An isoleucine at the very end of the target chain marked this site, where it met two helices of a 73-residue minibinder. The target was an Imm1 family immunity protein from Actinomycetes. All structures and changes in binding described here were computed, and none was measured.

Target sequence: MTNTIGVTFDGGLPLPGQKLLPTGHDLLVIATPDDLDQFVAGLIEDYGSHAAYARLLDTPVDEDTGLPPQSLMFAVNRNGKVGSLKYYDEDTIWYAAGDAADDEVSYTIFGNPVPWPPDSEIPLDHVKAAVNHFREHARDRWHGVKWTAWPEEVPI

Starting binder: MFKSQRAQLLTALMMEAARVLGSDDDDESLKRLKKLIEKLEKAKEENKGKAPEKDVEQMEKALLFAKQVVAQR

Co-folded model of the target and the binder:
Amino acid sequence: MTNTIGVTFDGGLPLPGQKLLPTGHDLLVIATPDDLDQFVAGLIEDYGSHAAYARLLDTPVDEDTGLPPQSLMFAVNRNGKVGSLKYYDEDTIWYAAGDAADDEVSYTIFGNPVPWPPDSEIPLDHVKAAVNHFREHARDRWHGVKWTAWPEEVPI
Amino acid sequence: MFKSQRAQLLTALMMEAARVLGSDDDDESLKRLKKLIEKLEKAKEENKGKAPEKDVEQMEKALLFAKQVVAQR
């Protein structure tokens, strides 16, 4: 099985140097760690603090809902130092908890700034490691971060 | 429908709404958006009285926005 993820963040055209998927409008192919590095750099440069939504392209979706069994939203701070992770399994939403809290954690996706849990910022290298892990092992969350249930008070 | 499934439907709906807003003649995105509206309406009704009220309100707000996007086409 070739493990690639399709990533989208604004519903528009791909970032420079990225290729579109044949089956998904404006879904960017990330097949390697280098693809992810280029995507993250481009996102920070052109969009600032922004999230992106990823799903595994070769995993079947539920015919009734159209939803994959797992998906991942990842986000990067414009400072290039931290970001955040939101993991969707079959019934629960998880986020990666960091060491510090900031009541102002927010990322834009699809043109909308969205609040995230105050303690959700983690090192960018951990964000990238988790995305690369998801590409290869989508059913398991990367163990290098502390996964915590999405809080009730933060919008889903 | 589980919380993560509702969240994924919301994400997909907002994605297709953004595509429709960004292009006047993307008929495929419009078709996908209309289908997602139907799915999220169903999810909302199935979860009334079962999911937290704020989650239902979030689905209602997203549906209102998506329907306005469709209506402008």
């Amino acid at each position: 099985m070739t493990n690639t993820i399709g990533v989208t963040f604004d519903g528009g055209l791909p970032l420079p140097g990225q290729k579109l998927l044949p089956t998904g409008h404006d879904l960017l192919v990330i097949a390697t760690p280098d693809d992810l590095d280029q995507f993250v750099a481009g996102l920070i440069e052109d969009y600032g603090s922004h999230a992106a939504y990823a799903r595994l392209l070769d995993t079947p979706v539920d015919e009734d809902t159209g939803l994959p069994p797992q998906s991942l939203m990842f986000a990067v701070n414009r400072n290039g130092k931290v970001g955040s992770l939101k993991y969707y399994d079959e019934d629960t939403i998880w986020y990666a908890a960091g060491d510090a809290a900031d009541d102002e954690v927010s990322y834009t996706i699809f043109g909308n700034p969205v609040p995230w849990p105050p303690d959700s910022e983690i090192p960018l290298d951990h964000v990238k490691a988790a995305v690369n892990h998801f590409r290869e092992h989508a059913r398991d969350r990367w163990h290098g971060v502390k996964w915590t249930a999405w809080p009730e008070e933060v919008p889903i | 429908m589980f919380k993560s499934q509702r969240a994924q439907l919301l994400t997909a709906l907002m994605m297709e709404a953004a595509r429709v807003l960004g292009s006047d003649d993307d008929d495929e995105s419009l078709k996908r958006l209309k289908k997602l509206i139907e799915k999220l309406e169903k999810a909302k009704e199935e979860n009334k009285g079962k999911a937290p009220e704020k989650d239902v309100e979030q689905m209602e707000k997203a549906l209102l926005f998506a329907k306005q996007v469709v209506a402008q086409r």

The binder's first helix lay across target Tyr53, Leu67, Tyr88, Ile93 and Phe110, and shared the terminal Ile156 with the third helix. Each round altered the best design so far, and swaps were carried forward only after a predicted gain.

## Round 1: Gln58 to Glu

Binder Gln58, in the third helix, touched target Pro155 and Ile156 and hydrogen-bonded to the latter's backbone. The swap was predicted to diminish binding. Glutamate kept that bond but lost the Ile156 packing, and binder Lys39 lost its bond to target Thr65. The target's terminal carboxylate may have repelled the new charge.

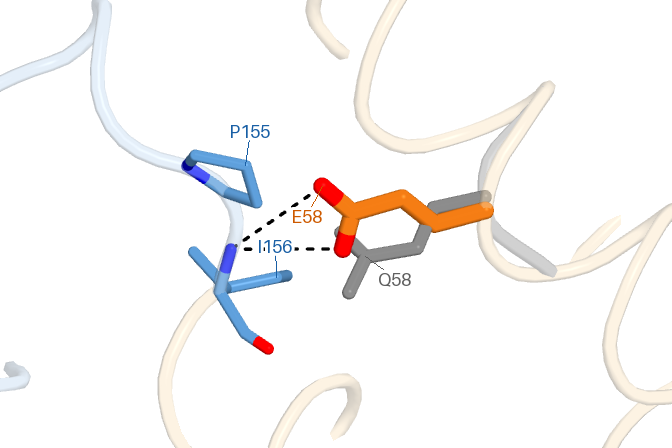
Gln58 to Glu, with the old side chain gray, the new one orange, and target Pro155 and Ile156 blue. Dashes in these pictures mark polar contacts in a single prediction; the discussion ignores those that don't recur across predictions.

## Round 2: Gln5 to Phe, Arg19 to Leu

In the first helix, Gln5 touched target Leu67, while Arg19 met target Gly11 and His25 and formed a salt bridge with Asp26. A large predicted loss followed. The binder could not be placed reliably, and neither swap could be blamed alone.

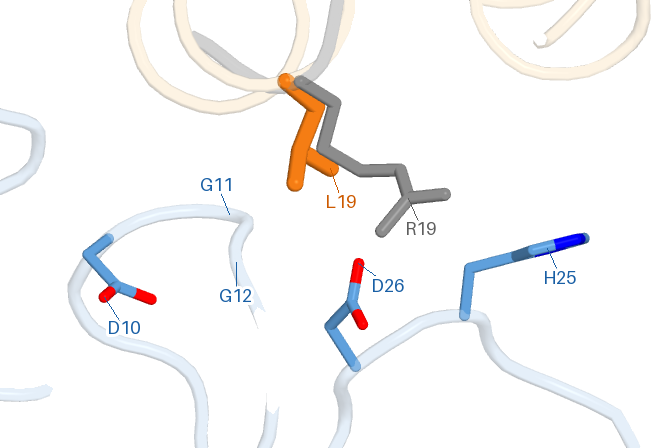
Arg19 to Leu, laid onto the earlier pose near target Gly11, His25 and Asp26.

## Round 3: Phe2 to Val, Ala7 to Asn

Binder Phe2, in the opening loop, touched target Asp91, and first-helix Ala7 sat among target Tyr88, Ile93 and Ile156. The pair was computed to be strongly unfavorable. No dependable pose emerged. Polar asparagine may have suited that hydrophobic pocket poorly, though its effect was not isolated.

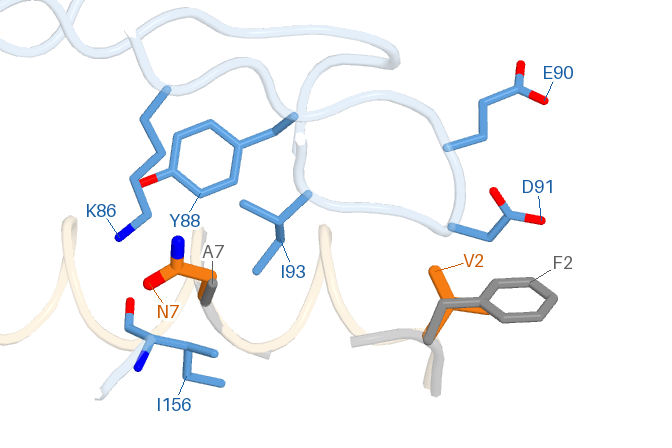
Phe2 to Val and Ala7 to Asn, laid onto the earlier pose near target Tyr88, Asp91, Ile93 and Ile156.

## Round 4: Leu9 to Trp

Leu9, in the first helix, rested against target Leu67. With tryptophan, the modelled interface deteriorated. The larger ring still reached only Leu67, apparently adding bulk without finding another partner.

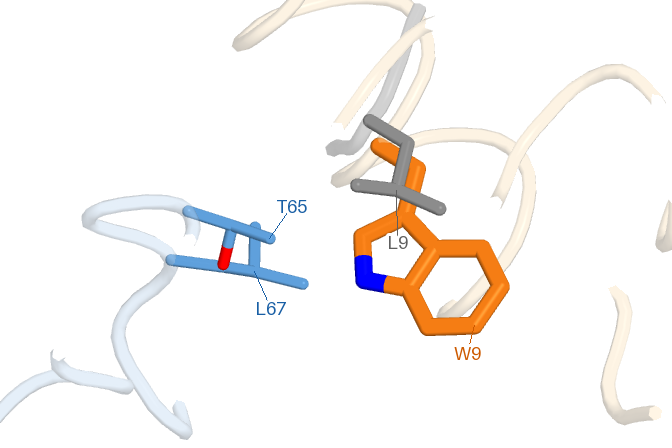
Leu9 to Trp beside target Thr65 and Leu67.

## Round 5: Ala12 to Phe

First-helix Ala12 had no lasting contact with the target. The swap was predicted to boost binding and was kept. Phenylalanine reached target Tyr53 and Leu67, probably covering hydrophobic surface that alanine left open, although binder Lys54 lost its bond to the backbone of target Glu152.

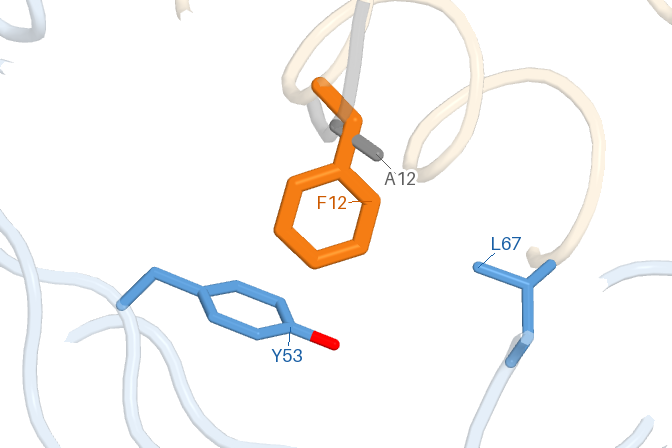
Ala12 to Phe with target Tyr53 and Leu67.

## Round 6: Phe12 to Gln, Asp55 to Asn

Binder Phe12 lay against target Tyr53 and Leu67, and third-helix Asp55 against target Ile156. Together the swaps gave a predicted loss. Gln12 kept Leu67 and bonded to the backbone of target Gly66 but left Tyr53, while Asn55 only grazed the target's tail. Binder Ser4 also lost contacts. Reduced packing at either swapped position could explain the result.

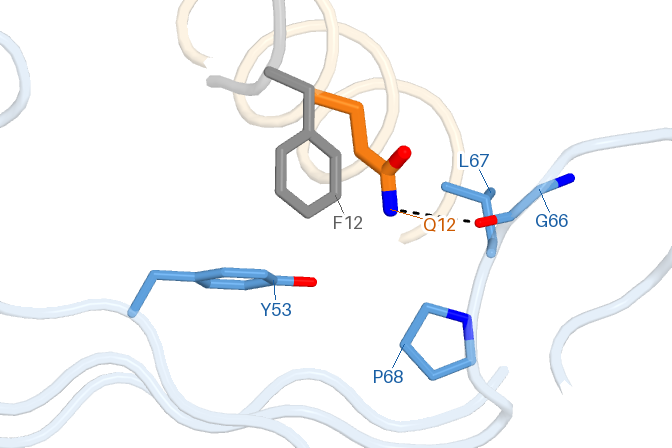
Phe12 to Gln among target Tyr53, Gly66, Leu67 and Pro68.

## Round 7: Met14 to Phe

Met14, in the first helix, only brushed target Phe110 and Asn112. Predicted binding stayed about level. Phenylalanine made the same glancing contacts, suggesting a position at the interface's margin.

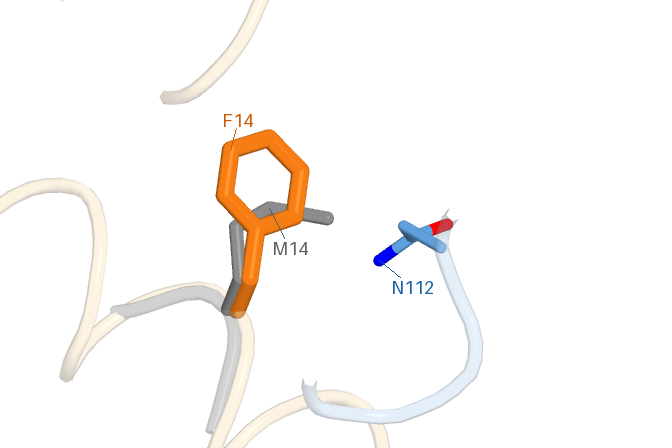
Met14 to Phe near target Asn112.

## Round 8: Lys3 to Arg

Lys3 began the first helix, lying against target Ile93 and Ile156. Arginine was computed to be favorable and was carried forward. It kept that packing and hydrogen-bonded to the backbone of target Trp150 and Pro151, while binder Lys54 gained contact with target Glu153. The broad guanidinium group probably reached carbonyls that lysine could not.

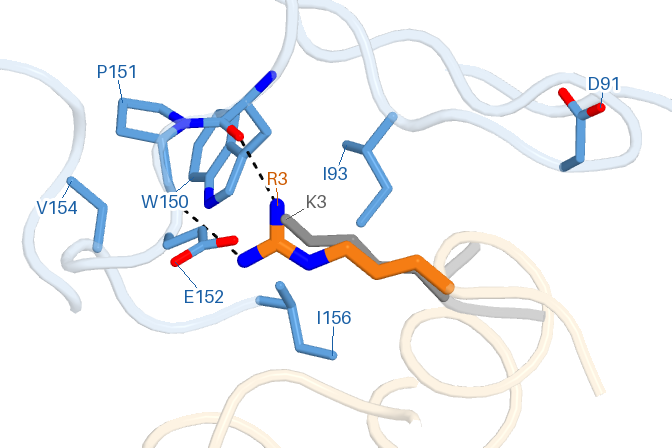
Lys3 to Arg with target Ile93, Trp150, Pro151 and Ile156.

## Round 9: Arg3 to Gln, Ser4 to Gln

Binder Arg3 held the target's Ile93 and tail, while binder Ser4 touched target Tyr88, Asp91 and Thr92 and bonded to the backbone from Asp89 to Asp91. The swaps were predicted to diminish binding sharply. The pose became uncertain. Lost arginine bonds, crowding where serine had fitted, or both may have been responsible.

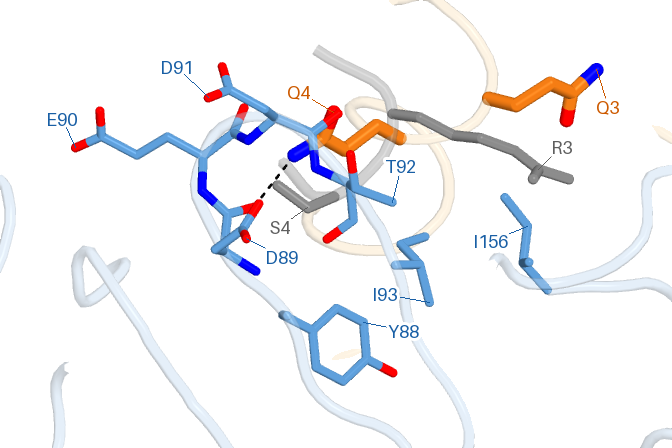
Arg3 to Gln and Ser4 to Gln near target Tyr88 through Ile93 and Ile156.

## Round 10: Gln8 to Ala

First-helix Gln8 touched target Leu67 and Tyr88 and hydrogen-bonded to target Ser71. Shortening it was computed to be unfavorable. Alanine retained only Leu67, and new contacts by binder Ser4, Met15 and Arg19 apparently did not compensate.

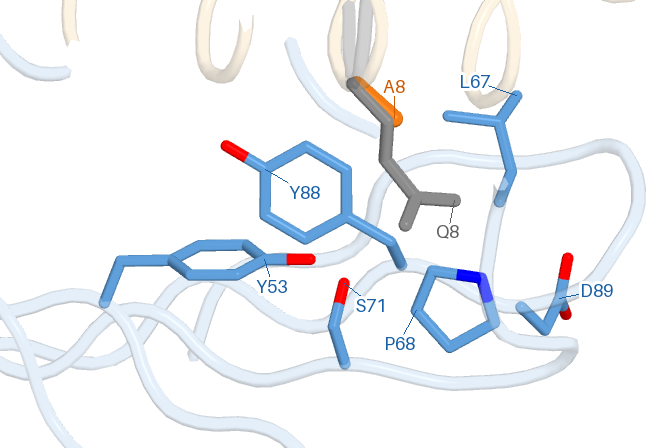
Gln8 to Ala among target Leu67, Ser71 and Tyr88.

## Round 11: Phe2 to Ser, Arg19 to Lys

Binder Phe2 touched target Asp91, and binder Arg19 formed a salt bridge with target Asp26. The modelled interface improved, and both swaps stayed. Ser2 kept Asp91 and bonded to the backbone of target Glu90, while Lys19 touched target Gly11 and Asp26 without the bridge. Binder Arg3 added a bond to the backbone of target Glu152. Serine plausibly suited the acidic loop, but the credit could not be divided.

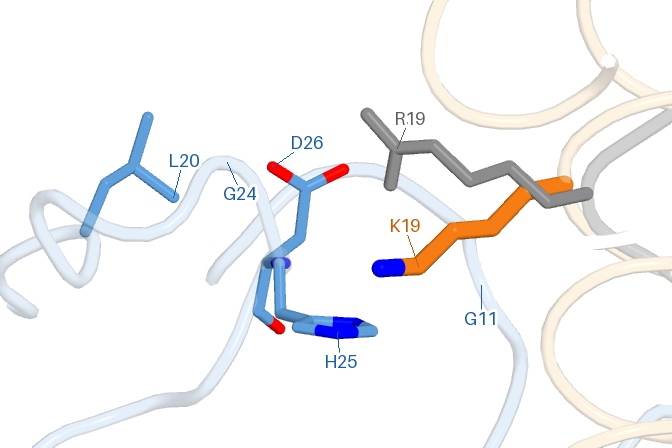
Arg19 to Lys beside target Gly11, His25 and Asp26.

## Round 12: Glu16 to Asn

Glu16, in the first helix, had no consistent target partner. The swap was computed to be roughly neutral. Asparagine found no partner either, which probably explains the result, though binder Met15 gained contact with target Tyr53.

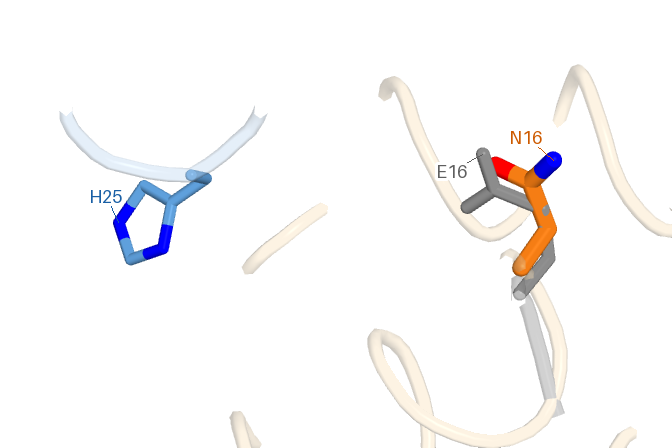
Glu16 to Asn near target His25.

## Round 13: Met15 to Gly

First-helix Met15 leaned on target Thr8 and Phe110. Removing its side chain brought a predicted gain, and glycine joined the best design so far. Gly15 scarcely reached Phe110, and binder Phe12 and Lys19 lost touch with target Pro68 and Asp26, respectively. The contacts did not explain this gain.

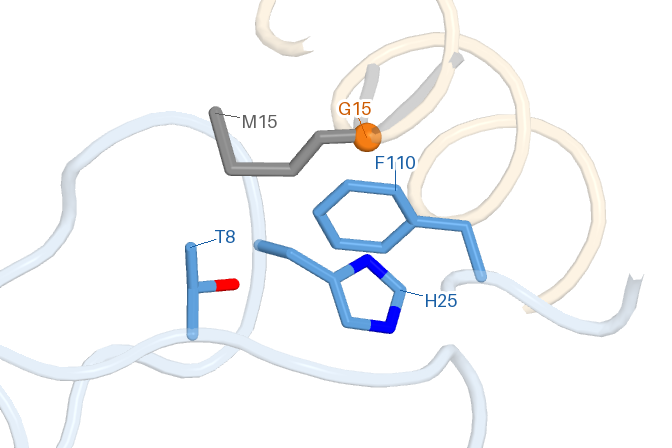
Met15 to Gly with target Thr8, His25 and Phe110.

## Round 14: Lys54 to Arg

Lys54, in the third helix, lay against target Glu153. Predicted binding hardly moved. Arginine added a bond to that residue's backbone, and binder Phe12 and Arg32 reached target Leu15 and Gln18. Binder Thr11 lost target Phe110, perhaps offsetting these additions.

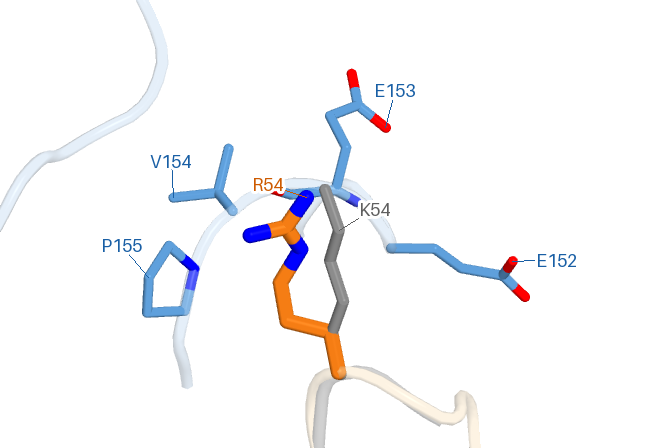
Lys54 to Arg along target Glu152 through Pro155.

## Round 15: Arg6 to Ile

First-helix Arg6 only skimmed target Ile156. The swap left modelled binding essentially unchanged. Isoleucine settled against Ile156, binder Ser4 bonded to the backbone of target Thr92, and binder Phe12 touched target Pro68. Why these contacts brought no benefit was unclear.

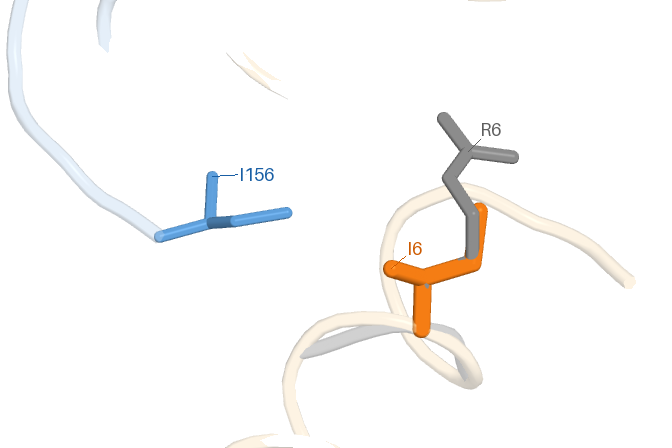
Arg6 to Ile beside target Ile156.

## Round 16: Ala7 to Trp

Binder Ala7 occupied the pocket formed by target Tyr88, Ile93 and Ile156. The modelled interface deteriorated severely. Tryptophan additionally reached target Met73 and Lys86 and bonded to the Ile156 backbone, but binder Ser2, Arg3 and Leu10 lost contacts with target Asp91, Glu152 and Ile156, respectively. Despite gains farther along the helix, the ring probably wedged its start away from the target.

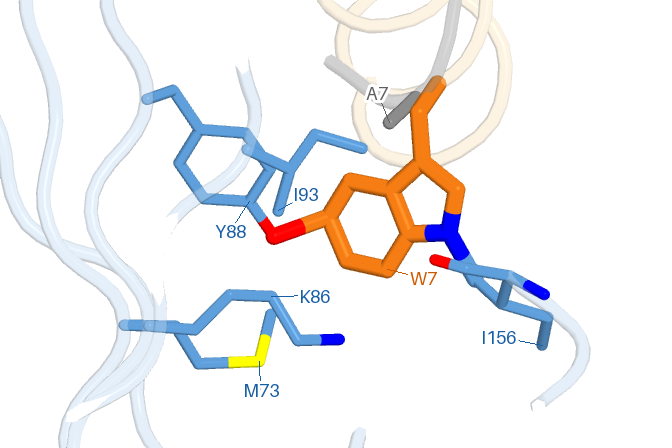
Ala7 to Trp among target Met73, Lys86, Tyr88, Ile93 and Ile156.

## Round 17: Lys39 to Arg

Lys39, in the second helix, hydrogen-bonded to the backbone of target Thr65. There was no clear predicted gain or loss. Arginine kept the bond and added packing there, while binder Phe12 gained target Leu15 and binder Thr11 lost target Phe110. Either basic residue seemed to serve.

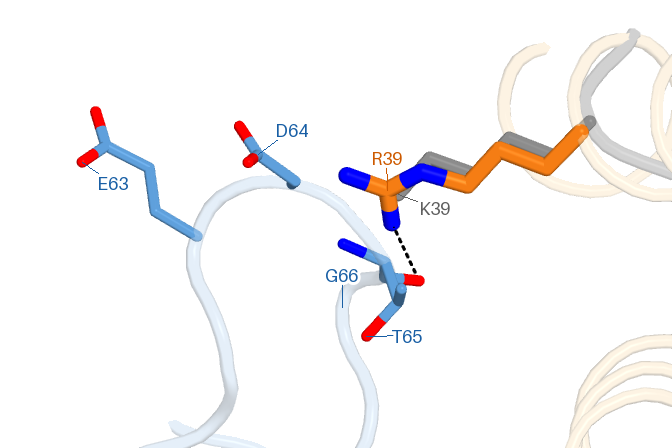
Lys39 to Arg along target Glu63 through Gly66.

## The best design and what the predictions favored

The overall best came from round 13 and combined Phe2 to Ser, Lys3 to Arg, Ala12 to Phe, Met15 to Gly and Arg19 to Lys. It showed a large predicted gain over the start, with a confidently modelled interface.

Final binder: MSRSQRAQLLTFLMGEAAKVLGSDDDDESLKRLKKLIEKLEKAKEENKGKAPEKDVEQMEKALLFAKQVVAQR

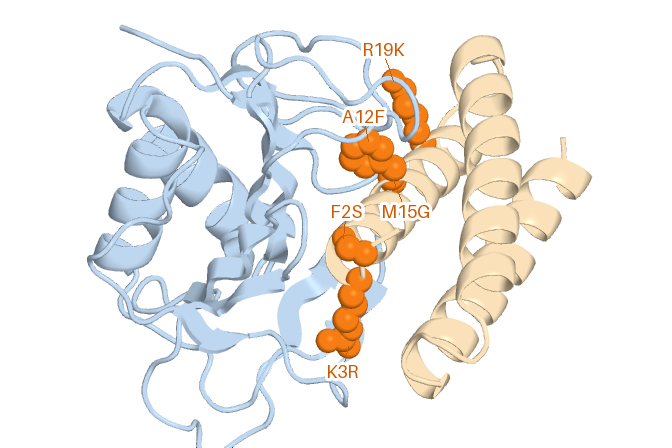
The final complex, with the target pale blue, the binder pale orange and side chains that differ from the start as orange spheres.

The first helix carried most of the interface. The predictions favored arginine at binder position 3 to bond with the backbone of the target's tail, small alanine at 7 in the hydrophobic pocket, glutamine at 8 to reach target Ser71, and phenylalanine at 12 over target Tyr53 and Leu67. Glycine was preferred to methionine at 15 for reasons unknown, and neutral glutamine to glutamate at 58. Serines at 2 and 4, beside the acidic loop, and lysine at 19 were supported only by paired swaps.

The predictions argued against bulk at binder positions 7 and 9, trimming position 8, and negative charge at 58. Extra contacts alone were a poor guide, and side chains fared best when they appeared to fit the room available.